# Side-chain changes in a nanobody directed at a Streptosporangiales peptidase-domain protein

Target, a peptidase S24/S26A/S26B/S26C domain-containing protein from Streptosporangiales (possibly one domain of it): MRAVEVTGESMLPALRPGDWLLVRSGARIVPGSVVVARHPHRDLLIVKRAVRHEADGWWLESDNQRAAGRQDSWDFGAVPDALIVGRVVLRYWPKPSLRLGPP

Starting nanobody (VHH): EVQLVESGGRLVRTGGSLRLSCAASGRSISTYAVGWFRQAPGKEREVVAAINWDGSDTWHADFVKGRFTISRDNAKNTVYLQMNSLKPEDTAVYYCAAMSPYPSLDPDGVYWGQGTQVTVSS

Structure prediction before any mutation:
């Protein structure tokens, strides 16, 4: 498992900038999972909610569609499984929580 | 660099109690969040409870709420899991993890113990 910092507002209100997440690589992903993925076209990590698995990968959506600079599968399509870093299993900082919104 | 050693796991009857300890060495864990996790055979490792660096905030999974309590004693560099009203479904290897918010000073960021086996007989 690895630690990842939330740096944007696309997952508000569940996750805020400065939150630290524990991420399990190779974890089973189901609809409603919060995942960390590599952006398909940029050298950066994104945190999104897995909505459904399609033939080409996971359809990922931001919880906060009004976040500035937000991009998700509405912008770049389904994200290939190879770009999925893992499933968020815990926000451990600043306070421990698994309140990650609806399943 | 940070070593975690879990202890206290054993065989216990349904309805029994156990206290698990997670003793840290090599570095103080007083700036770390700590979590207890468990893994039953054929299942993914799952988070059971977590506690922030000074113990002021805790979280417990719904499946253990009211039965398990995480706590820490930073003077002893140790984190505990009090397990009451144990059920056969609590049978698993239990792990503690120390999780740092300072990845530039600690590039691994997360440290795991070796695990301790808890077995709850019916």
């Amino acid at each position: 498992m690895r630690a990842v910092e939330v740096t944007g507002e696309s997952m508000l209100p569940a996750l805020r900038p400065g939150d630290w997440l524990l991420v399990r690589s190779g974890a089973r992903i189901v609809p409603g999972s919060v995942v960390v993925a590599r952006h398909p076209h940029r050298d950066l990590l994104i945190v999104k909610r897995a909505v459904r698995h399609e033939a080409d990968g996971w359809w990922l959506e931001s919880d906060n569609q009004r976040a500035a600079g937000r991009q998700d599968s509405w912008d770049f399509g389904a994200v290939p499984d190879a770009l999925i870093v893992g499933r968020v299993v815990l926000r451990y900082w600043p306070k421990p929580s698994l309140r990650l919104g609806p399943p | 660099e940070v070593q975690l050693v879990e202890s206290g796991g054993r065989l216990v009857r349904t309805g029994g109690s156990l206290r698990l300890s997670c003793a840290a060495s090599g570095r103080s864990i007083s700036t770390y969040a700590v979590g207890w996790f468990r893994q039953a055979p054929g299942k993914e490792r799952e988070v059971v409870a977590a506690i922030n660096w000074d113990g002021s905030d805790t979280w417990h999974a719904d499946f253990v709420k009211g039965r398990f309590t995480i706590s820490r004693d930073n003077a002893k560099n140790t984190v505990y899991l009090q397990m009451n009203s144990l059920k056969p479904e609590d049978t698993a290897v239990y792990y503690c993890a120390a999780m740092s918010p300072y990845p530039s000073l600690d590039p691994d960021g997360v440290y795991w113990g070796q695990g301790t086996q808890v077995t709850v007989s019916s």

The site was largely hydrophobic, built from target strand residues W20, L22, L90, Y92 and W93 and the loop from P94 to R99. In the starting design, the binder's CDR3 lay against the strands, CDR2 reached the loop, and the framework met target M1, L22 and R24. Residues are numbered sequentially along each chain, not by an antibody scheme.

Structures and outcomes alike were computed, so a prediction rather than an assay decided how each candidate fared. Each candidate was made from, and compared with, the best design so far, called the template.

## 1. M99I/P101Y

The CDR3 pair M99I/P101Y was computed to be unfavorable. In the template, binder M99 lay against target L22, L90 and Y92, and binder P101 against target W93. The candidate could not be placed reliably, so its contacts were unknown. Either branching at 99 or loss of the rigid proline may have disturbed the loop.

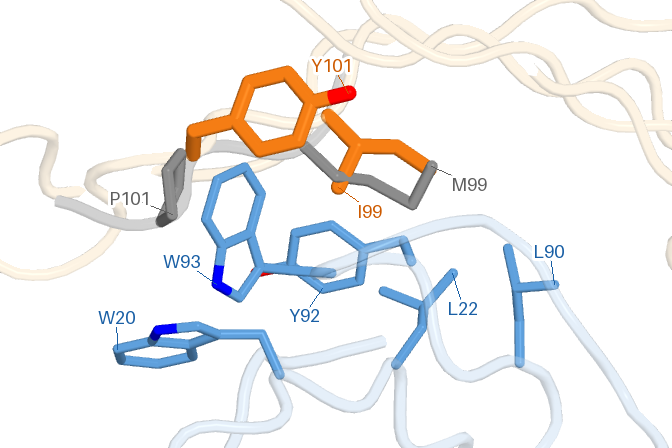
M99I/P101Y is shown with old side chains in gray, new ones in orange, and target W20, L22, L90, Y92 and W93 in blue. The close-ups each come from a single predicted structure, whose polar contacts are dashed; the text counts only contacts that most of the models share.

## 2. M99W

On its own, M99W came out behind in the prediction. No dependable binding arrangement emerged. The space that flexible methionine occupied among target L22, L90 and Y92 was probably a poor fit for a large, rigid indole.

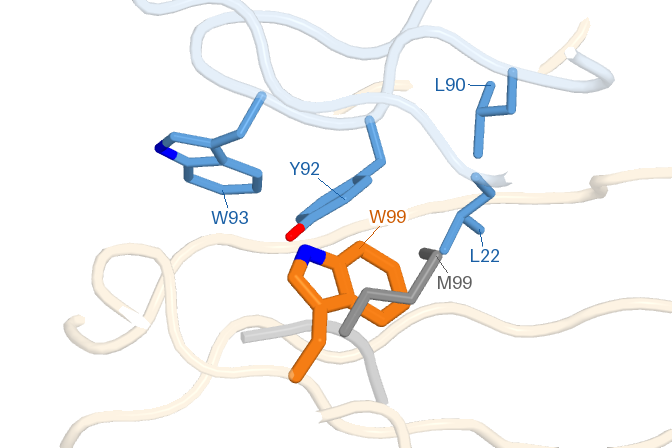
M99W is shown with target L22, L90, Y92 and W93.

## 3. W53K/M99I

W53K/M99I was computed to be strongly unfavorable. It removed the CDR2 tryptophan that rested on target W93 and again replaced the CDR3 methionine. The modelled complex was too uncertain to read, and the cost could not be divided between these two hydrophobic positions.

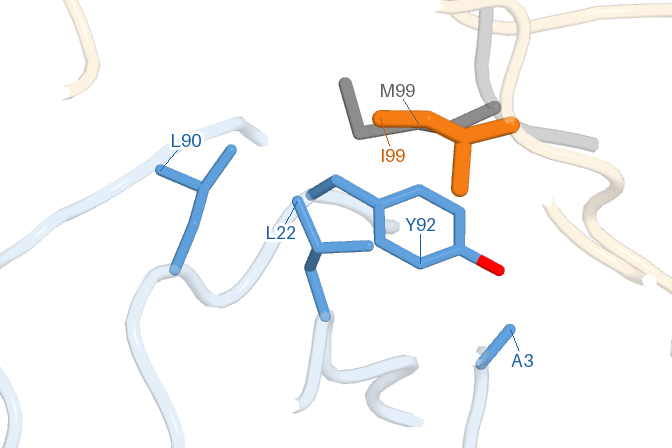
M99I is shown with target A3, L22, L90 and Y92.

## 4. T58A/M99L/L105P

T58A/M99L/L105P came out ahead in the prediction and became the template. Binder L99 kept the contact with target Y92 but not those with L22 and L90. Position 58 in CDR2 only grazed target P96 before and after, and position 105 in CDR3 had no stable partner. Binder E44 lost its hydrogen bond to the target R28 backbone and its salt bridge with target R87. The contacts did not explain the gain, and no single change could be credited.

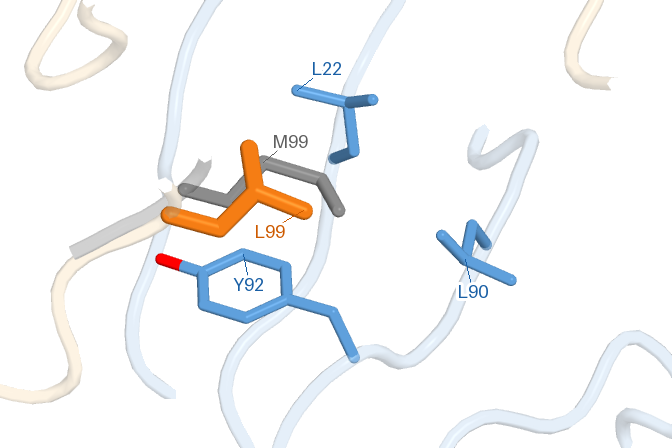
M99L is shown with target L22, L90 and Y92.

## 5. W53P

The CDR2 change W53P was computed to be unfavorable. Tryptophan had covered target W93 and P94, whereas proline reached only W93. A broad aromatic face suits both of those rings, so lost coverage was a likely cause, although proline may also have strained the loop.

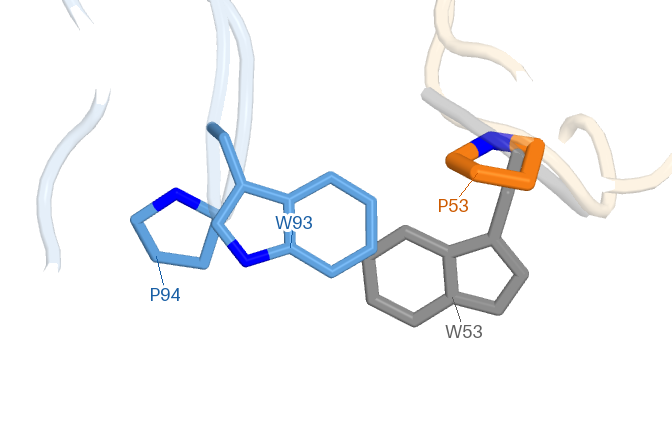
W53P is shown beside target W93 and P94.

## 6. A50L/S100Y

With A50L/S100Y, the candidate came out behind in the prediction. In CDR2, L50 added target L90 to alanine's contact with target P96, while Y100 in CDR3 kept the backbone hydrogen bond to target Y92. Binder V47 also gained target L90, but binder W59 lost target L90 and S97, and binder D57 lost target K95. The larger leucine may have displaced its neighbors, though it was not tested alone.

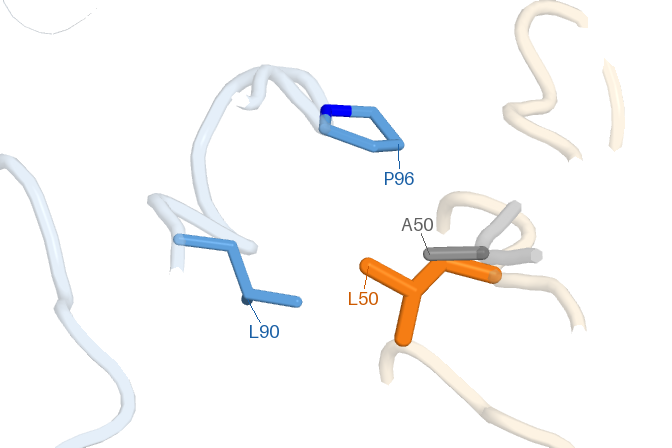
A50L is shown with target L90 and P96.

## 7. T31S/Y102G

T31S/Y102G came out about level in the prediction, and the template was retained. Position 31 in CDR1 only brushed target W93, and position 102 in CDR3 only brushed target W20, with either side chain. Tolerating the loss of a whole aromatic ring suggested that binder Y102 supplied little packing.

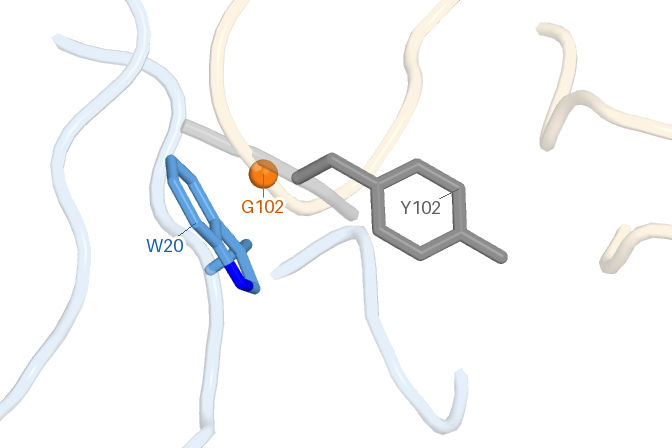
Y102G is shown near target W20.

## 8. P107W

The CDR3 change P107W was computed to be roughly neutral and was not kept. Proline had made marginal contact with target R2, and tryptophan found no lasting partner, although binder D108 now lay against that arginine. The added hydrophobic surface apparently went unused.

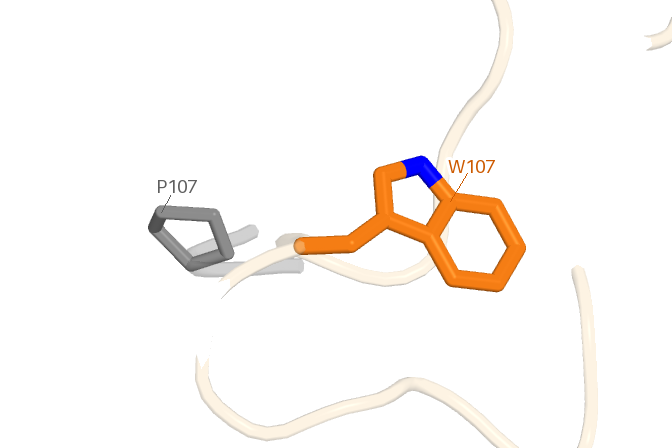
P107W is shown with no target residue close enough to draw.

## 9. A33I

A33I, in CDR1, came out behind in the prediction. Alanine had only skimmed target Y92 and W93, whereas isoleucine pressed against both and against target P96. Binder D57 also gained a salt bridge with target K95. These added contacts did not account for the result, but a branched side chain may have crowded a spot better suited to a methyl group.

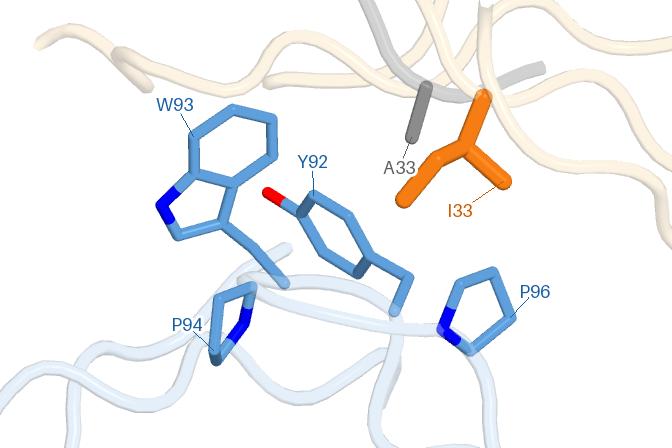
A33I is shown with target Y92, W93, P94 and P96.

## 10. W59F

The prediction put W59F, in CDR2, about even with the template, which stayed in place. Phenylalanine kept the contacts with target P96, S97 and L98 but lost target L90, which binder V47 took up. Binder D57 formed a salt bridge with target K95. The smaller ring seemed an adequate substitute for the indole.

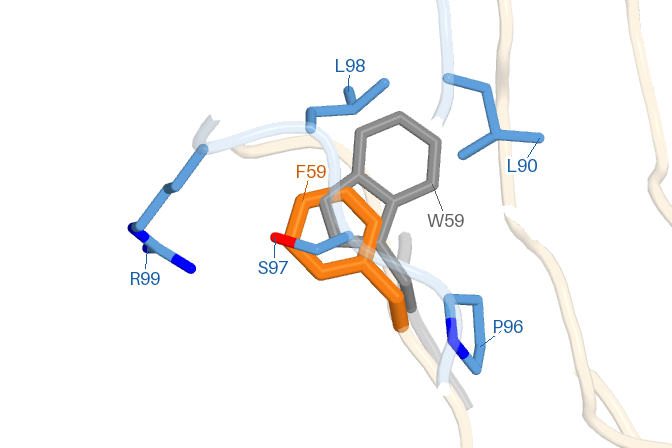
W59F is shown with target L90 and loop residues P96 to R99.

## 11. W53P/Y102D

W53P/Y102D was computed to be unfavorable. Binder P53 again held target W93 without reaching P94, and D102 in CDR3 stayed at the fringe of target W20. The outcome resembled that of W53P alone, so the aspartate was not needed to explain it.

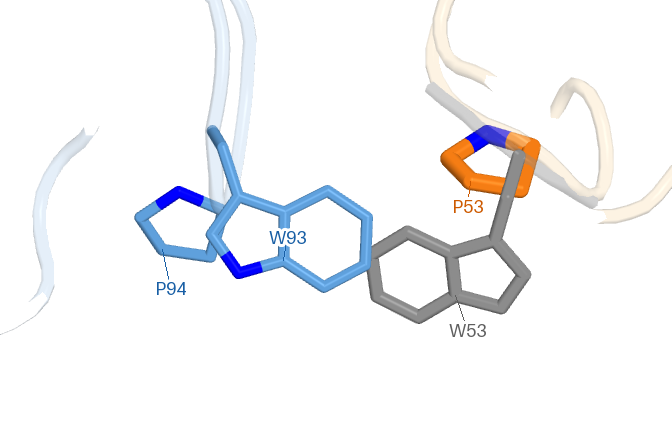
W53P is shown with target W93 and P94.

## 12. W59R

W59R was computed to be favorable and was carried forward. Tryptophan had spanned target L90, P96, S97 and L98, while arginine kept only P96 and formed no salt bridge. Binder A50 lost target P96, but framework residue V47 gained target V89, L90 and L98. Replacing the ring with a slender, flexible chain may have let the framework settle onto this aliphatic patch. The neutral W59F had brought V47 only to target L90, which fit that reading.

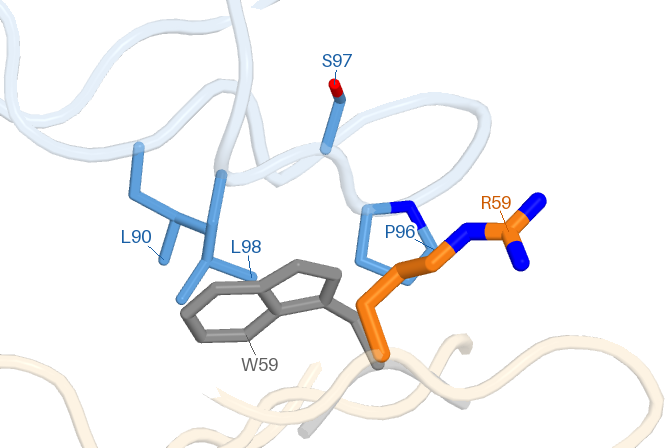
W59R is shown with target L90, P96, S97 and L98.

## 13. Y102R/D106G

The CDR3 pair Y102R/D106G came out ahead in the prediction and became the template. Binder R102 just reached target W20, where tyrosine had no consistent contact in this template, and position 106 remained without a stable partner. Direct contacts therefore explained little. A more positive loop or the backbone freedom of glycine may have helped, but the changes were not separated.

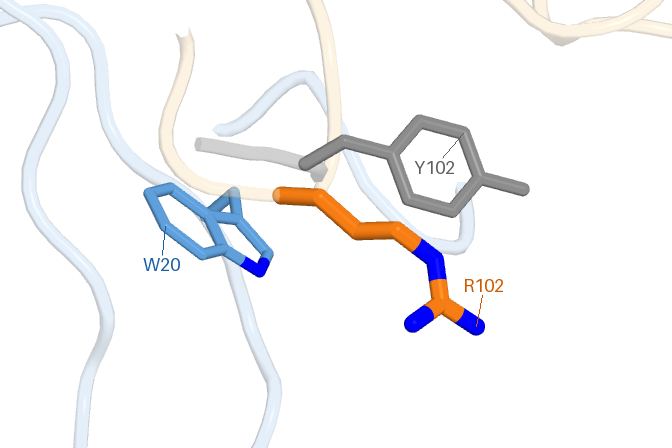
Y102R is shown near target W20.

## 14. R59K/L99V

R59K/L99V came out far behind in the prediction. The shorter V99 in CDR3 kept target Y92 but lost target L22, which leucine reached in this template. In CDR2, K59 touched target L98 as well as P96, while binder V47 lost target V89. Binder E44 regained its polar bonds to target R28 and R87. Poorer hydrophobic packing at either changed site could have outweighed those additions.

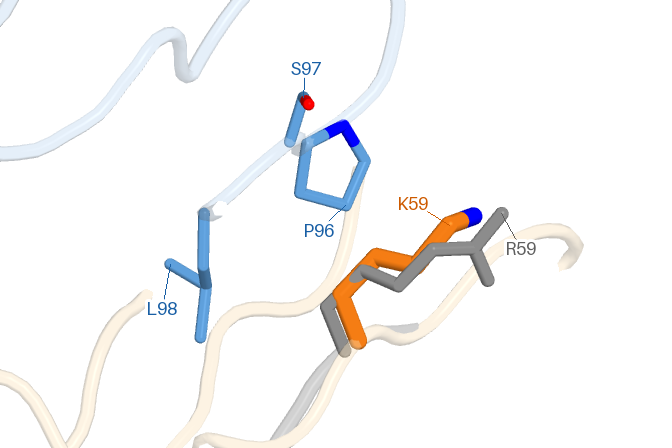
R59K is shown with target P96, S97 and L98.

## 15. N52I

In CDR2, N52I was computed to be unfavorable. Both side chains made only glancing contact with target P94 and P96. Nearby, however, binder W53 lost target P94 and binder D57 lost target K95, while binder E44 recovered its bonds to target R28 and R87. The small, polar asparagine may have supported a loop shape that positioned its neighbors.

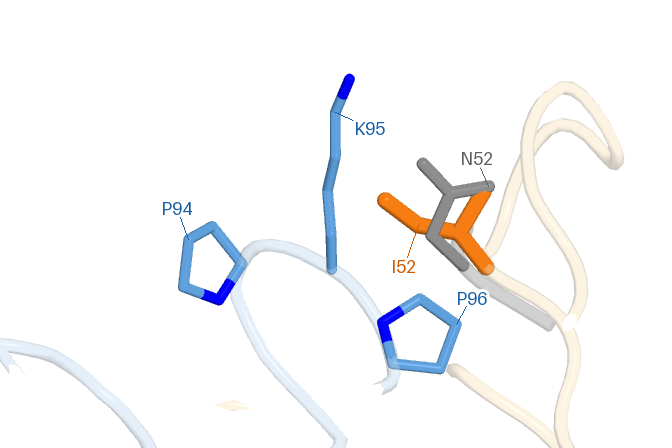
N52I is shown with target P94, K95 and P96.

## 16. W53P/R59W/S104R

Together, W53P/R59W/S104R were computed to be strongly unfavorable. Binder P53 lost target P94, and position 104 in CDR3 had no regular partner in either form. Binder W59 regained target L90, S97 and L98, but binder V47 lost target L98 and binder D57 lost target P96. The salt bridge from binder D62 to target R99 also disappeared. Proline at 53 and tryptophan at 59 had each been the poorer option in single changes, so both probably contributed.

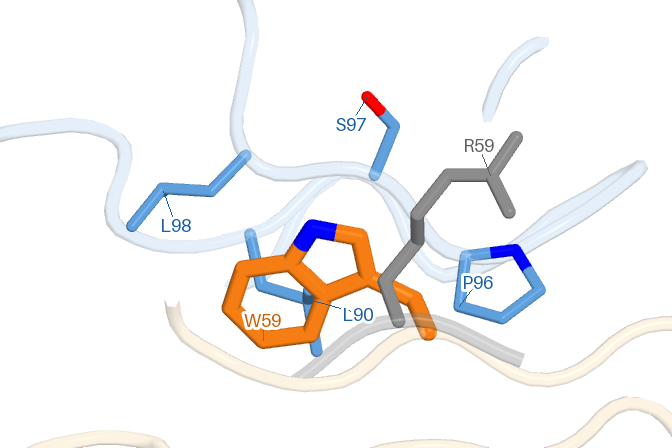
R59W is shown with target L90, P96, S97 and L98.

## 17. W53V/P101M/V110I

The candidate carrying W53V/P101M/V110I came out behind in the prediction. In CDR3, M101 kept the backbone hydrogen bond to target W20 and extended its packing from target W93 to W20 and Y92. Binder I110 settled against target M1, R2 and L22, where valine had made only light contacts. Binder V53, like proline, held target W93 but lost P94, which may have outweighed the new packing.

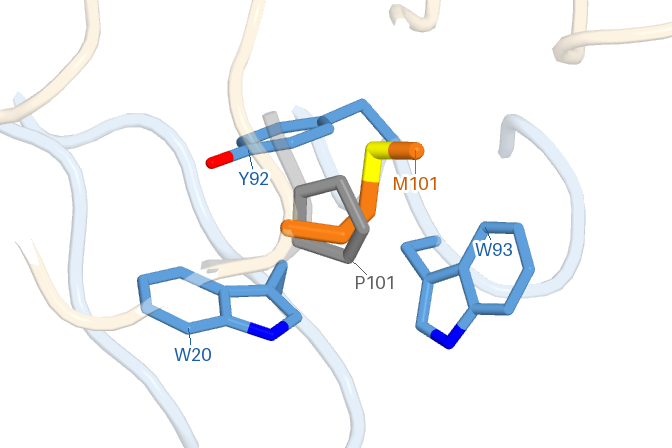
P101M is shown with target W20, Y92 and W93.

## 18. L99F/R102D

L99F/R102D, both in CDR3, came out far behind in the prediction. Binder F99 added target L90 to L22 and Y92, and D102 lost arginine's faint contact with target W20. Binder W53 lost target P94, while binder E44 again bonded to target R28 and R87. The bulky ring may have shifted the binder, or the charge reversal may have been costly.

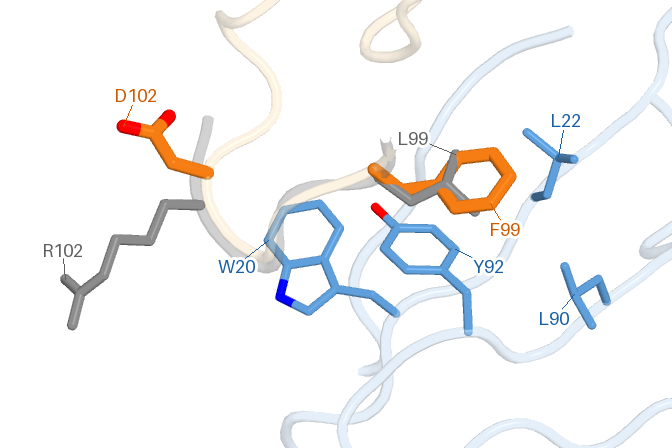
L99F/R102D is shown with target W20, L22, L90 and Y92.

## The final design

Candidate 13 was the best overall, carrying T58A/W59R/M99L/Y102R/L105P/D106G. It came out far ahead of the starting design in the prediction, and its interface was modelled with moderate confidence.

Final sequence: EVQLVESGGRLVRTGGSLRLSCAASGRSISTYAVGWFRQAPGKEREVVAAINWDGSDARHADFVKGRFTISRDNAKNTVYLQMNSLKPEDTAVYYCAALSPRPSPGPDGVYWGQGTQVTVSS

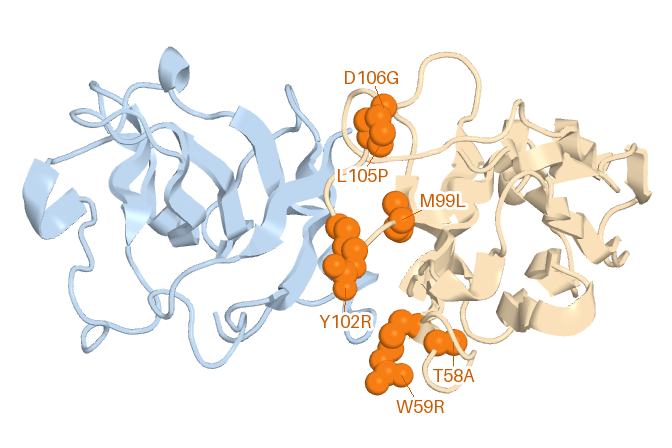
The final complex is shown with the target in pale blue, the binder in pale orange, and side chains that differ from the start as orange spheres.

## What the predictions favored

The predictions favored a well-fitted hydrophobic interface, with binder W53 across target W93 and P94 and binder L99 against target L22 and Y92. At 59, arginine was preferred to an aromatic ring, possibly because it let binder V47 reach target V89 and L98. Binder F37, P103 and W112 supplied further packing. Polar support came from backbone hydrogen bonds at binder R45, S100, P101 and D108, and from salt bridges joining binder E44 to target R24 and binder D62 to target R99.

Around that core, the predictions preferred alanine at binder position 33 and asparagine at 52 to isoleucine. They also favored R102 with G106, a pair that made CDR3 more positive while adding little contact.

The changes to avoid were replacing binder W53 and placing aromatic or β-branched residues at 99, although only W53P and M99W were tested alone. Extra contacts were a poor guide in themselves: larger side chains often touched more of the target without a predicted benefit, and the bonds from binder E44 to target R28 and R87 returned only in candidates that came out behind.